The surface this binder covers is built mostly from β-strands of a bacterial DUF3261 domain-containing protein. Several leucines form a hydrophobic patch, with glutamine, serine, arginine and glutamate side chains around it and a few loop residues at the margins.

Target sequence: MFRLSFCLCVLLVGCATQAPPAPVAAADTLPPLRLSPASLGRSLSLQQRLTFLADGRQRSVEALLEADPQQVQLLVLAMGQTGSRLRWDGQTLQEQRAAWLPPQVQGARVLDDLQLSLWPAPAIQAALPAGWQLQADGDHRVLSHDGQPRWTMQRLAADTIRLDNLVQGYQLTIETAAEAVPSDVPAQ

The starting design, a 68-residue minibinder: QVKFSRRFFKRLLRRLKRLFGGFMNEEEEEEFEEAEEYLDSDDFDSESFLKILAFFYGKFYFKKFFLN

The predicted pose of the binder on its target:
């Protein structure tokens, strides 16, 4: 009966891994804004066609956006099927995503892009972390980190905006269905 | 566990009718009325209704973008 080796595996040190400081918002992705529903300052009911362009490939989906002071609800549809269902109530983001949806179409990213495009610029500026700035005028928005543009938006027509995510390398064109007056006119 | 209320679906159907009602033929109008009745019925199921909704949006968006 051999019991000599029972007393050695006592302690294992060296779990102290020094991670570099995390400027990860600038390096990996845009800051997750998750602006409060109330900060929109109005209610919205929009039907949009979203066209993603990335790596020379183009994909279009339909987005149904309902926003009021209590919540934002987003339903993404493609090819006659439900692709993503998202609800943001100001505290919890819930998403139910179909497995067939292409990885370039991310409901949380779509929510952030919609908020950056539609929320009042002062509400966005108030929520930005340190080092991030939003420049906005009637037809353009530029989100920068330390003076470097990371996300841009421009109005191409009354019913059409185009944004560029310079961090993740995609372009998104948003066409809003409207009867008389396009509802994608930004608040001033 | 994202659940949408009947009120949410009612708003979406009204918007769909407002945007695409002029592109519906008689059969499509009948299908739309059946969907409205289903939404108010005791047999309503949100998952089944999402499939119906997605079908309407796929069909009518094609008409809007390619026929007008």
């Amino acid at each position: 009966m051999f019991r000599l080796s029972f007393c050695l595996c006592v302690l294992l040190v060296g779990c102290a891994t020094q991670a570099p400081p995390a400027p990860v918002a600038a390096a990996d992705t845009l800051p997750p804004l998750r602006l409060s529903p109330a900060s929109l300052g109005r209610s919205l009911s929009l039907q949009q066609r979203l066209t993603f362009l990335a790596d020379g490939r183009q994909r279009s989906v339909e987005a149904l956006l309902e926003a009021d002071p209590q919540q934002v609800q987003l339903l993404v549809l493609a090819m006659g099927q439900t692709g993503s269902r998202l609800r943001w109530d100001g505290q919890t983001l819930q998403e139910q995503r179909a497995a067939w949806l292409p990885p370039q179409v991310q409901g949380a990213r779509v929510l952030d892009d919609l908020q950056l495009s539609l929320w009042p610029a002062p509400a966005i500026q108030a929520a930005l972390p340190a080092g991030w700035q939003l420049q906005a005028d009637g037809d353009h928005r530029v989100l920068s980190h330390d003076g470097q543009p990371r996300w841009t938006m421009q109005r191409l027509a009354a019913d059409t905006i185009r944004l560029d995510n310079l961090v993740q390398g995609y372009q998104l064109t948003i066409e809003t269905a409207a009867e008389a007056v396009p509802s994608d006119v930004p608040a001033q | 566990q994202v659940k949408f209320s009947r009120r949410f679906f009612k708003r979406l159907l009204r918007r769909l009718k407002r945007l695409f009602g002029g592109f519906m033929n008689e059969e499509e109008e009948e299908e739309f009325e059946e969907a409205e009745e289903y939404l108010d019925s005791d047999d309503f199921d949100s998952e089944s209704f999402l499939k119906i909704l997605a079908f309407f949006y796929g069909k009518f968006y094609f008409k809007k973008f390619f026929l007008n």

All structures and outcomes here are computed rather than measured, with effects on binding judged from the interfaces of predicted complexes. Each round alters two binder residues in the working design, the best one so far.

## Round 1: positions 11 and 53

The run begins with leucine in place of Arg11 and serine in place of Leu53. The starting design cannot be placed reliably on the target, so neither old residue has assignable contacts. The variant is predicted to bind worse. It too lacks a dependable pose, leaving no structural explanation, and the starting design stays.

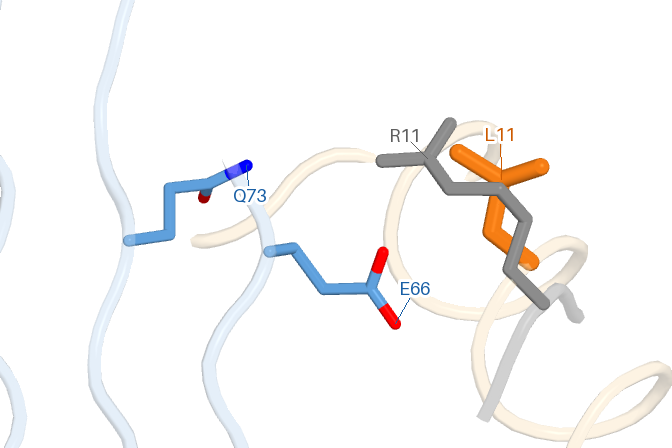
Leucine (orange) in place of the binder's Arg11 (gray), with target residues Glu66 and Gln73 in blue. Here and below, any dashes link polar atoms that lie close in one sampled model; the text follows the consensus of the predictions, so the two can differ.

## Round 2: positions 4 and 8

Next come valine in place of Phe4 and glutamine in place of Phe8, again without known contacts. The calculation disfavors the pair, and it is dropped. Losing two aromatic rings may remove useful hydrophobic surface, but the placement remains too uncertain to tell.

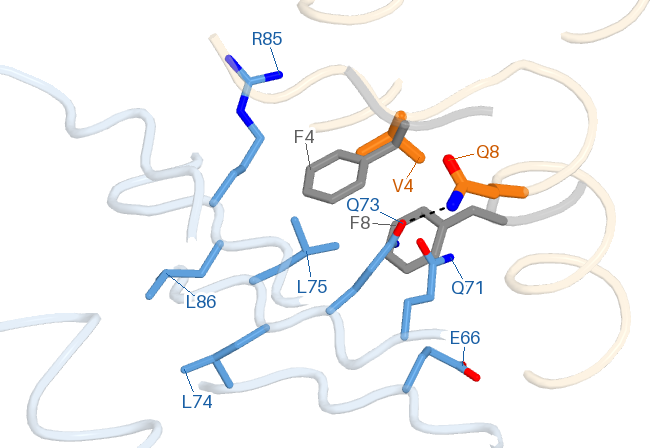
Valine and glutamine in place of Phe4 and Phe8, with target residues including Glu66, Gln73, Leu75 and Arg85.

## Round 3: positions 12 and 15

Isoleucine goes in place of Leu12 and asparagine in place of Arg15, both in the first helix of the still unplaced binder. This design is predicted to bind better and becomes the working design.

A credible pose now appears. Ile12 rests against the target's Leu64 and Glu66, while Asn15 hydrogen-bonds to the target's Ser45 and lies against its Gln47. A hydrophobe on the leucine patch and a short amide at the polar rim plausibly suit this surface, though their contributions cannot be separated.

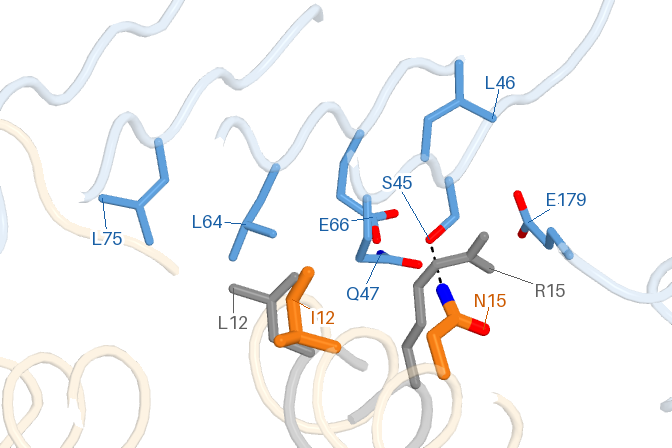
Isoleucine and asparagine in place of Leu12 and Arg15, with target residues including Ser45, Gln47, Leu64 and Glu66.

## Round 4: positions 19 and 65

Here we have phenylalanine in place of Leu19, which contacts the target's Ala177, and tyrosine in place of Phe65, which meets the target's Arg49 and Glu175 from the third helix. The pair is predicted to be beneficial and is kept.

Phe19 spans the target's Ala177 and Gln47, while Tyr65 retains only the Arg49 contact. The binder's Arg11 also settles against target Glu66. The ring's greater reach at 19 may help, but either change could be responsible.

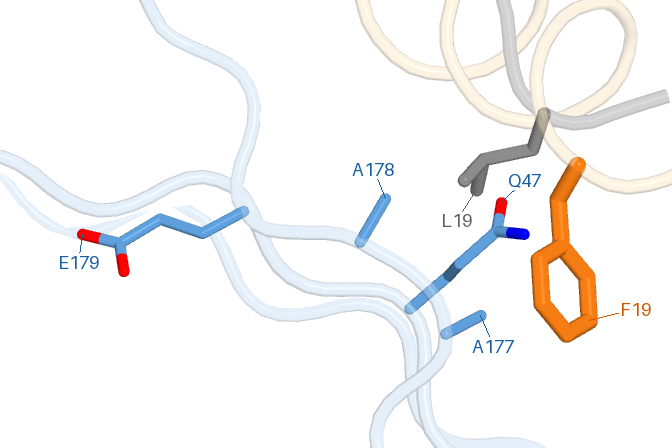
Phenylalanine in place of Leu19, with the target's Gln47, Ala177, Ala178 and Glu179.

## Round 5: positions 2 and 54

This round puts asparagine in place of Val2 and arginine in place of Ala54. Val2, in the N-terminal loop, lies against target residues Arg85, Leu86 and Gln94 to Gln96, with a backbone hydrogen bond to Gln96. Ala54 sits against the target's Gly80 and Gln81.

Predicted binding is far worse, and the changes are discarded. The binder no longer has a reliable position. Arginine may be too large for alanine's space, or asparagine too polar to replace valine's packing.

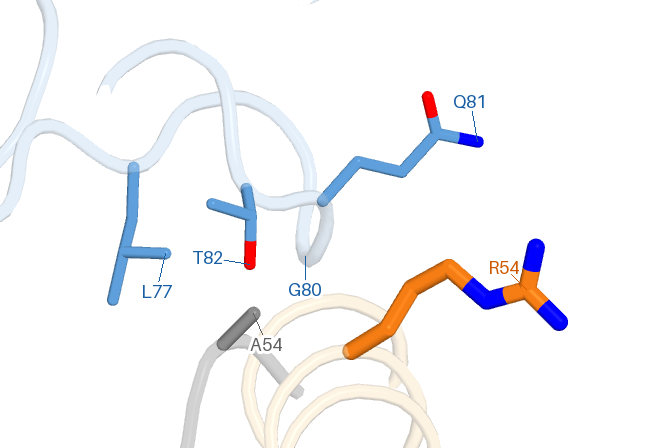
Arginine in place of Ala54, with the target's Leu77, Gly80, Gln81 and Thr82.

## Round 6: positions 1 and 51

Methionine goes in place of Gln1, which grazes the target's Arg85 and Gln96, and glutamate in place of Lys51, which has no consistent target partner. The calculation favors the pair, and both carry forward.

Met1 only brushes target Gln96. Elsewhere, Val2 gains contact with the target's Arg87, and Tyr61 a hydrogen bond to its Gln47. The changed residues' own contacts do not explain the gain.

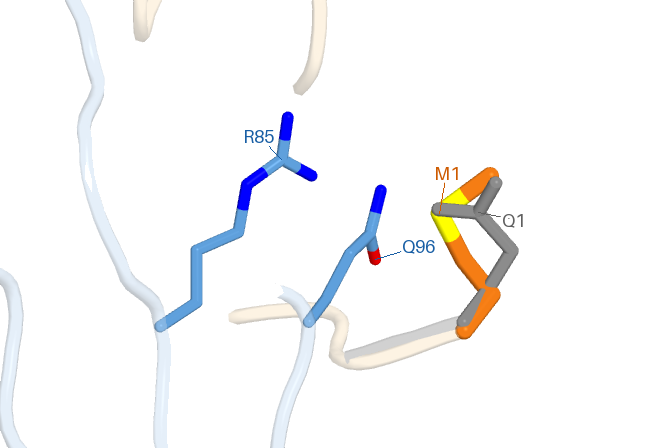
Methionine in place of Gln1, with the target's Arg85 and Gln96.

## Round 7: positions 4 and 61

The changes are glutamine in place of Phe4 and histidine in place of Tyr61. Phe4 covers the target's Gln73, Leu75 and Arg85, while Tyr61 hydrogen-bonds to its Gln47 and leans on its Arg49 and Glu62.

The pair is predicted to be strongly deleterious and is dropped. The pose becomes uncertain, suggesting that at least one of these large rings helps seat the binder.

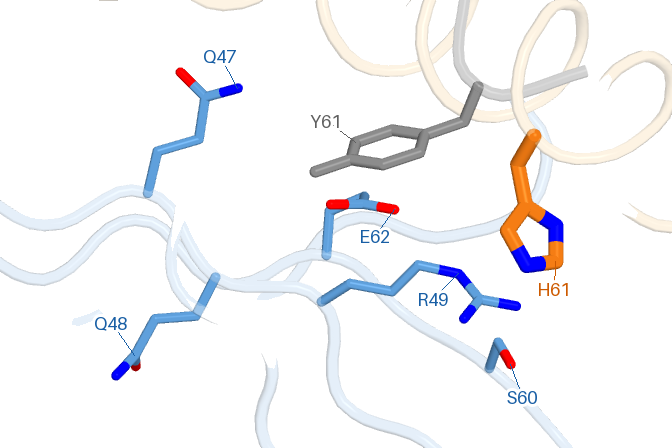
Histidine in place of Tyr61, with target residues including Gln47, Arg49 and Glu62.

## Round 8: positions 53 and 54

Lysine goes in place of Leu53, which skims the target's Leu75 and Leu77, and phenylalanine in place of Ala54, which abuts its Gly80 and Gln81. The variant is predicted to bind far worse and is set aside.

Again no trustworthy pose emerges. A charge beside the leucines could be costly, and crowding at 54 would fit both this result and the earlier arginine, though neither is tested alone.

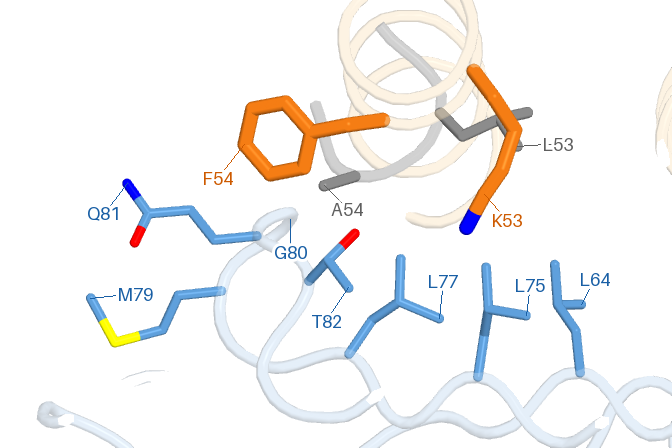
Lysine and phenylalanine in place of Leu53 and Ala54, with target residues including Leu75, Leu77, Gly80 and Gln81.

## Round 9: positions 15 and 19

Now glutamate stands in place of Asn15, the hydrogen-bond partner of target Ser45, and histidine in place of Phe19, which spans target Gln47 and Ala177. The calculation strongly disfavors this, so Asn15 and Phe19 stay.

Glu15 touches the target's Gln47 but lacks the bond to its Ser45, and His19 keeps only the Ala177 contact. Among other shifts, Phe8 leaves the target's Gln73 and Leu75, while Lys3 gains a backbone hydrogen bond to that glutamine. The losses along the first helix probably outweigh such gains.

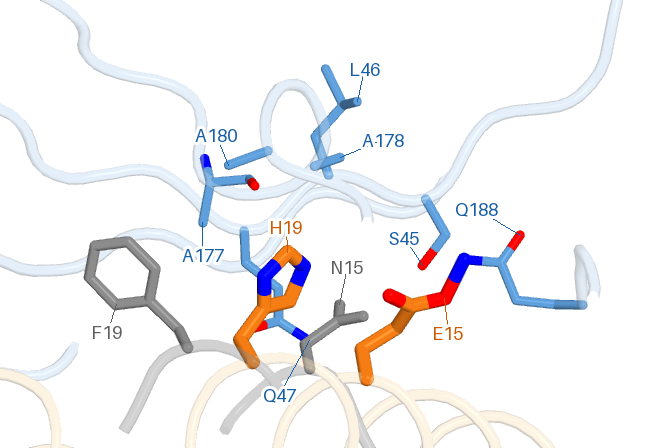
Glutamate and histidine in place of Asn15 and Phe19, with target residues including Ser45, Gln47 and Ala177.

## Round 10: positions 18 and 32

Lysine goes in place of Arg18 and leucine in place of Phe32, neither of which touches the target consistently. The result is predicted to bind better and becomes the working design.

Lys18 just reaches the target's Glu179 and Val181, and Leu32, in the second helix, still has no steady partner. The binder's Leu16 gains a backbone hydrogen bond to target Gln47, so the benefit may come indirectly from how the helices settle.

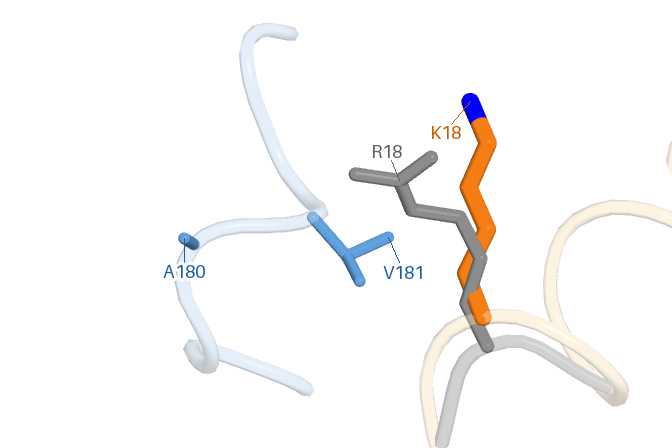
Lysine in place of Arg18, with the target's Ala180 and Val181.

## Round 11: positions 16 and 57

This variant has isoleucine in place of Leu16 and leucine in place of Tyr57. Leu16 makes its backbone hydrogen bond to target Gln47. Tyr57 both bonds to and lies against that glutamine, and also covers the target's Leu64 and Leu77. Predicted binding is much worse, and neither change is kept.

Leu57 preserves the packing, but both hydrogen bonds disappear and Ile16 scarcely reaches the glutamine. Phe8 shifts from the target's Gln73 and Leu75 to its Leu64, and Arg11 stops packing against its Glu66. A weakened hold on target Gln47 is a likely cause.

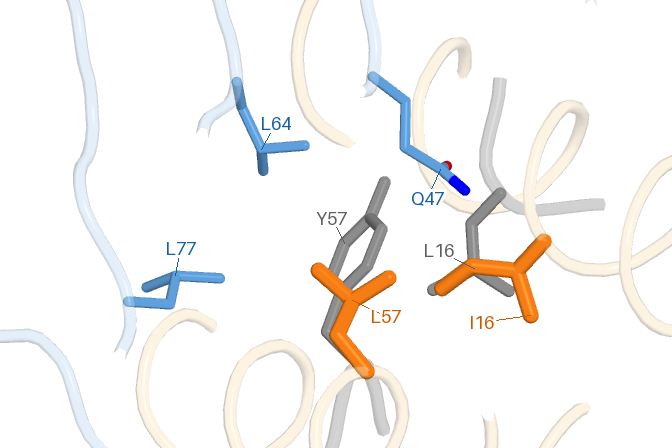
Isoleucine and leucine in place of Leu16 and Tyr57, with the target's Gln47, Leu64 and Leu77.

## Round 12: positions 16 and 30

Isoleucine in place of Leu16, the partner of target Gln47, now comes with lysine in place of Glu30, which has no stable target contact. The pair is strongly disfavored by the calculation and dropped.

The backbone bond is lost again, and Ala54 parts from target Leu77. Isoleucine branches close to the backbone and suits helices less well than leucine, so it may disturb the local geometry.

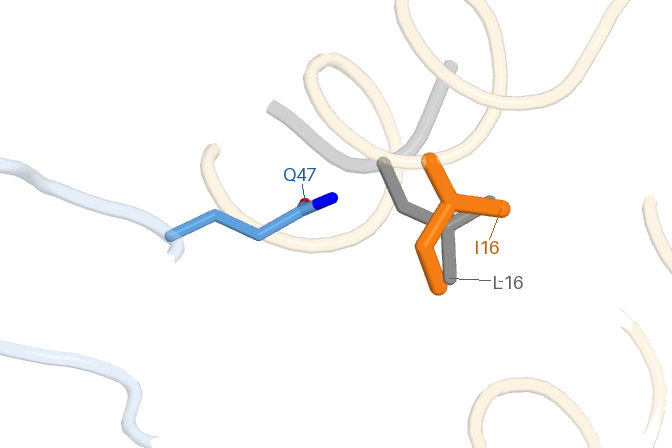
Isoleucine in place of Leu16, with the target's Gln47.

## Round 13: positions 21 and 57

Lysine goes in place of Gly21, which has no regular target partner, and leucine in place of Tyr57, which joins target Gln47 to the leucine patch. The variant is predicted to bind worse and is not adopted.

Leu57 packs as tyrosine does but has no hydroxyl to hydrogen-bond, and Phe8 and Arg11 shift as in round 11. The repetition suggests that hydrophobic packing alone is insufficient at 57.

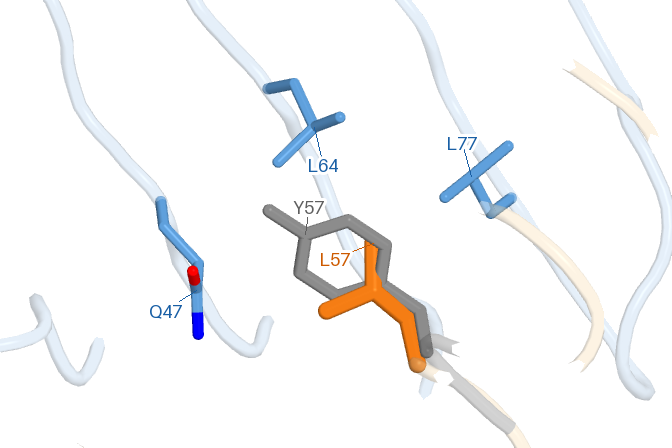
Leucine in place of Tyr57, with the target's Gln47, Leu64 and Leu77.

## Round 14: positions 14 and 23

Here lysine is in place of Arg14, which brushes target Ser45, and tyrosine in place of Phe23, which makes no lasting target contact. The pair is predicted to be deleterious and is left behind. Lys14 grazes target Gln188 and Tyr23 finds no steady partner, so the contacts explain little.

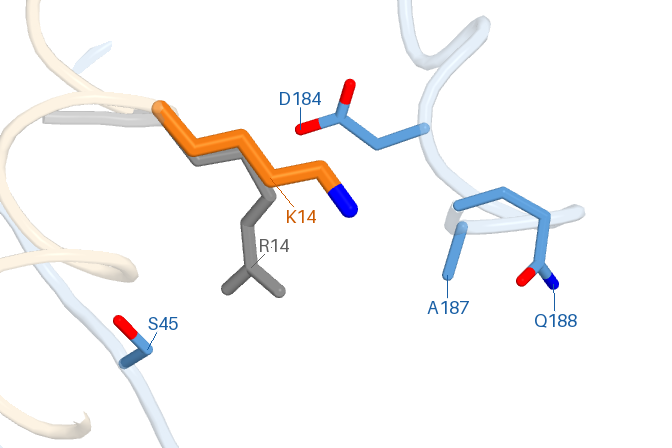
Lysine in place of Arg14, with the target's Ser45, Asp184, Ala187 and Gln188.

## Round 15: positions 16 and 23

This round combines isoleucine in place of Leu16, bonded to target Gln47, with tyrosine in place of Phe23, which lacks a consistent target contact. It is predicted to bind far worse, and the working design stands.

Ile16 again loses the backbone bond, and Tyr65 loses a hydrogen bond that it makes to target Glu175 in the working design, although Asn15 gains contact with target Gln47. Every Ile16 variant suffers a large predicted loss whatever accompanies it, which implicates isoleucine without isolating it.

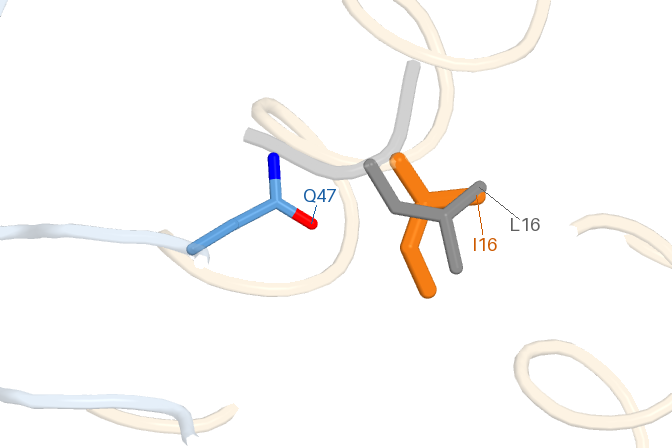
Isoleucine in place of Leu16, shown with target residue Gln47.

## What the target wants

The best design comes from round 10 and carries the changes of rounds 3, 4, 6 and 10. It has a confidently modelled interface and is predicted to bind far better than the start.

Final sequence: MVKFSRRFFKRILRNLKKFFGGFMNEEEEEELEEAEEYLDSDDFDSESFLEILAFFYGKFYFKKYFLN

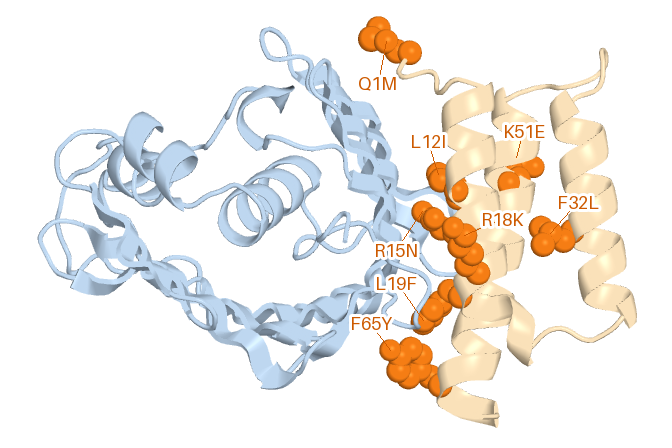
The final complex, with the target pale blue, the binder pale orange and side chains that differ from the start as orange spheres.

The predictions favor hydrophobic cover for the target's Leu64, Leu75 and Leu77, supplied by the binder's Phe4, Phe8, Ile12, Leu50, Tyr57 and a small Ala54. In the N-terminal loop, Val2 and Lys3 add backbone hydrogen bonds to target Gln96 and Arg87. The binder's Arg11 and Glu47 form salt bridges with target Glu66 and Arg85, respectively.

Around the target's Gln47, the favored arrangement is leucine at 16 with its backbone bond, phenylalanine at 19 for packing, and tyrosine at 57 for both packing and hydrogen bonding. A neutral amide at 15 meets target Ser45, and tyrosines at 61 and 65 cover target Arg49.

Because changes come in pairs, the cautions are inferences. The predictions argue against bulk at 54, charge at 53 or 15, isoleucine at 16, a polar residue at 2, and smaller replacements for the interface aromatics.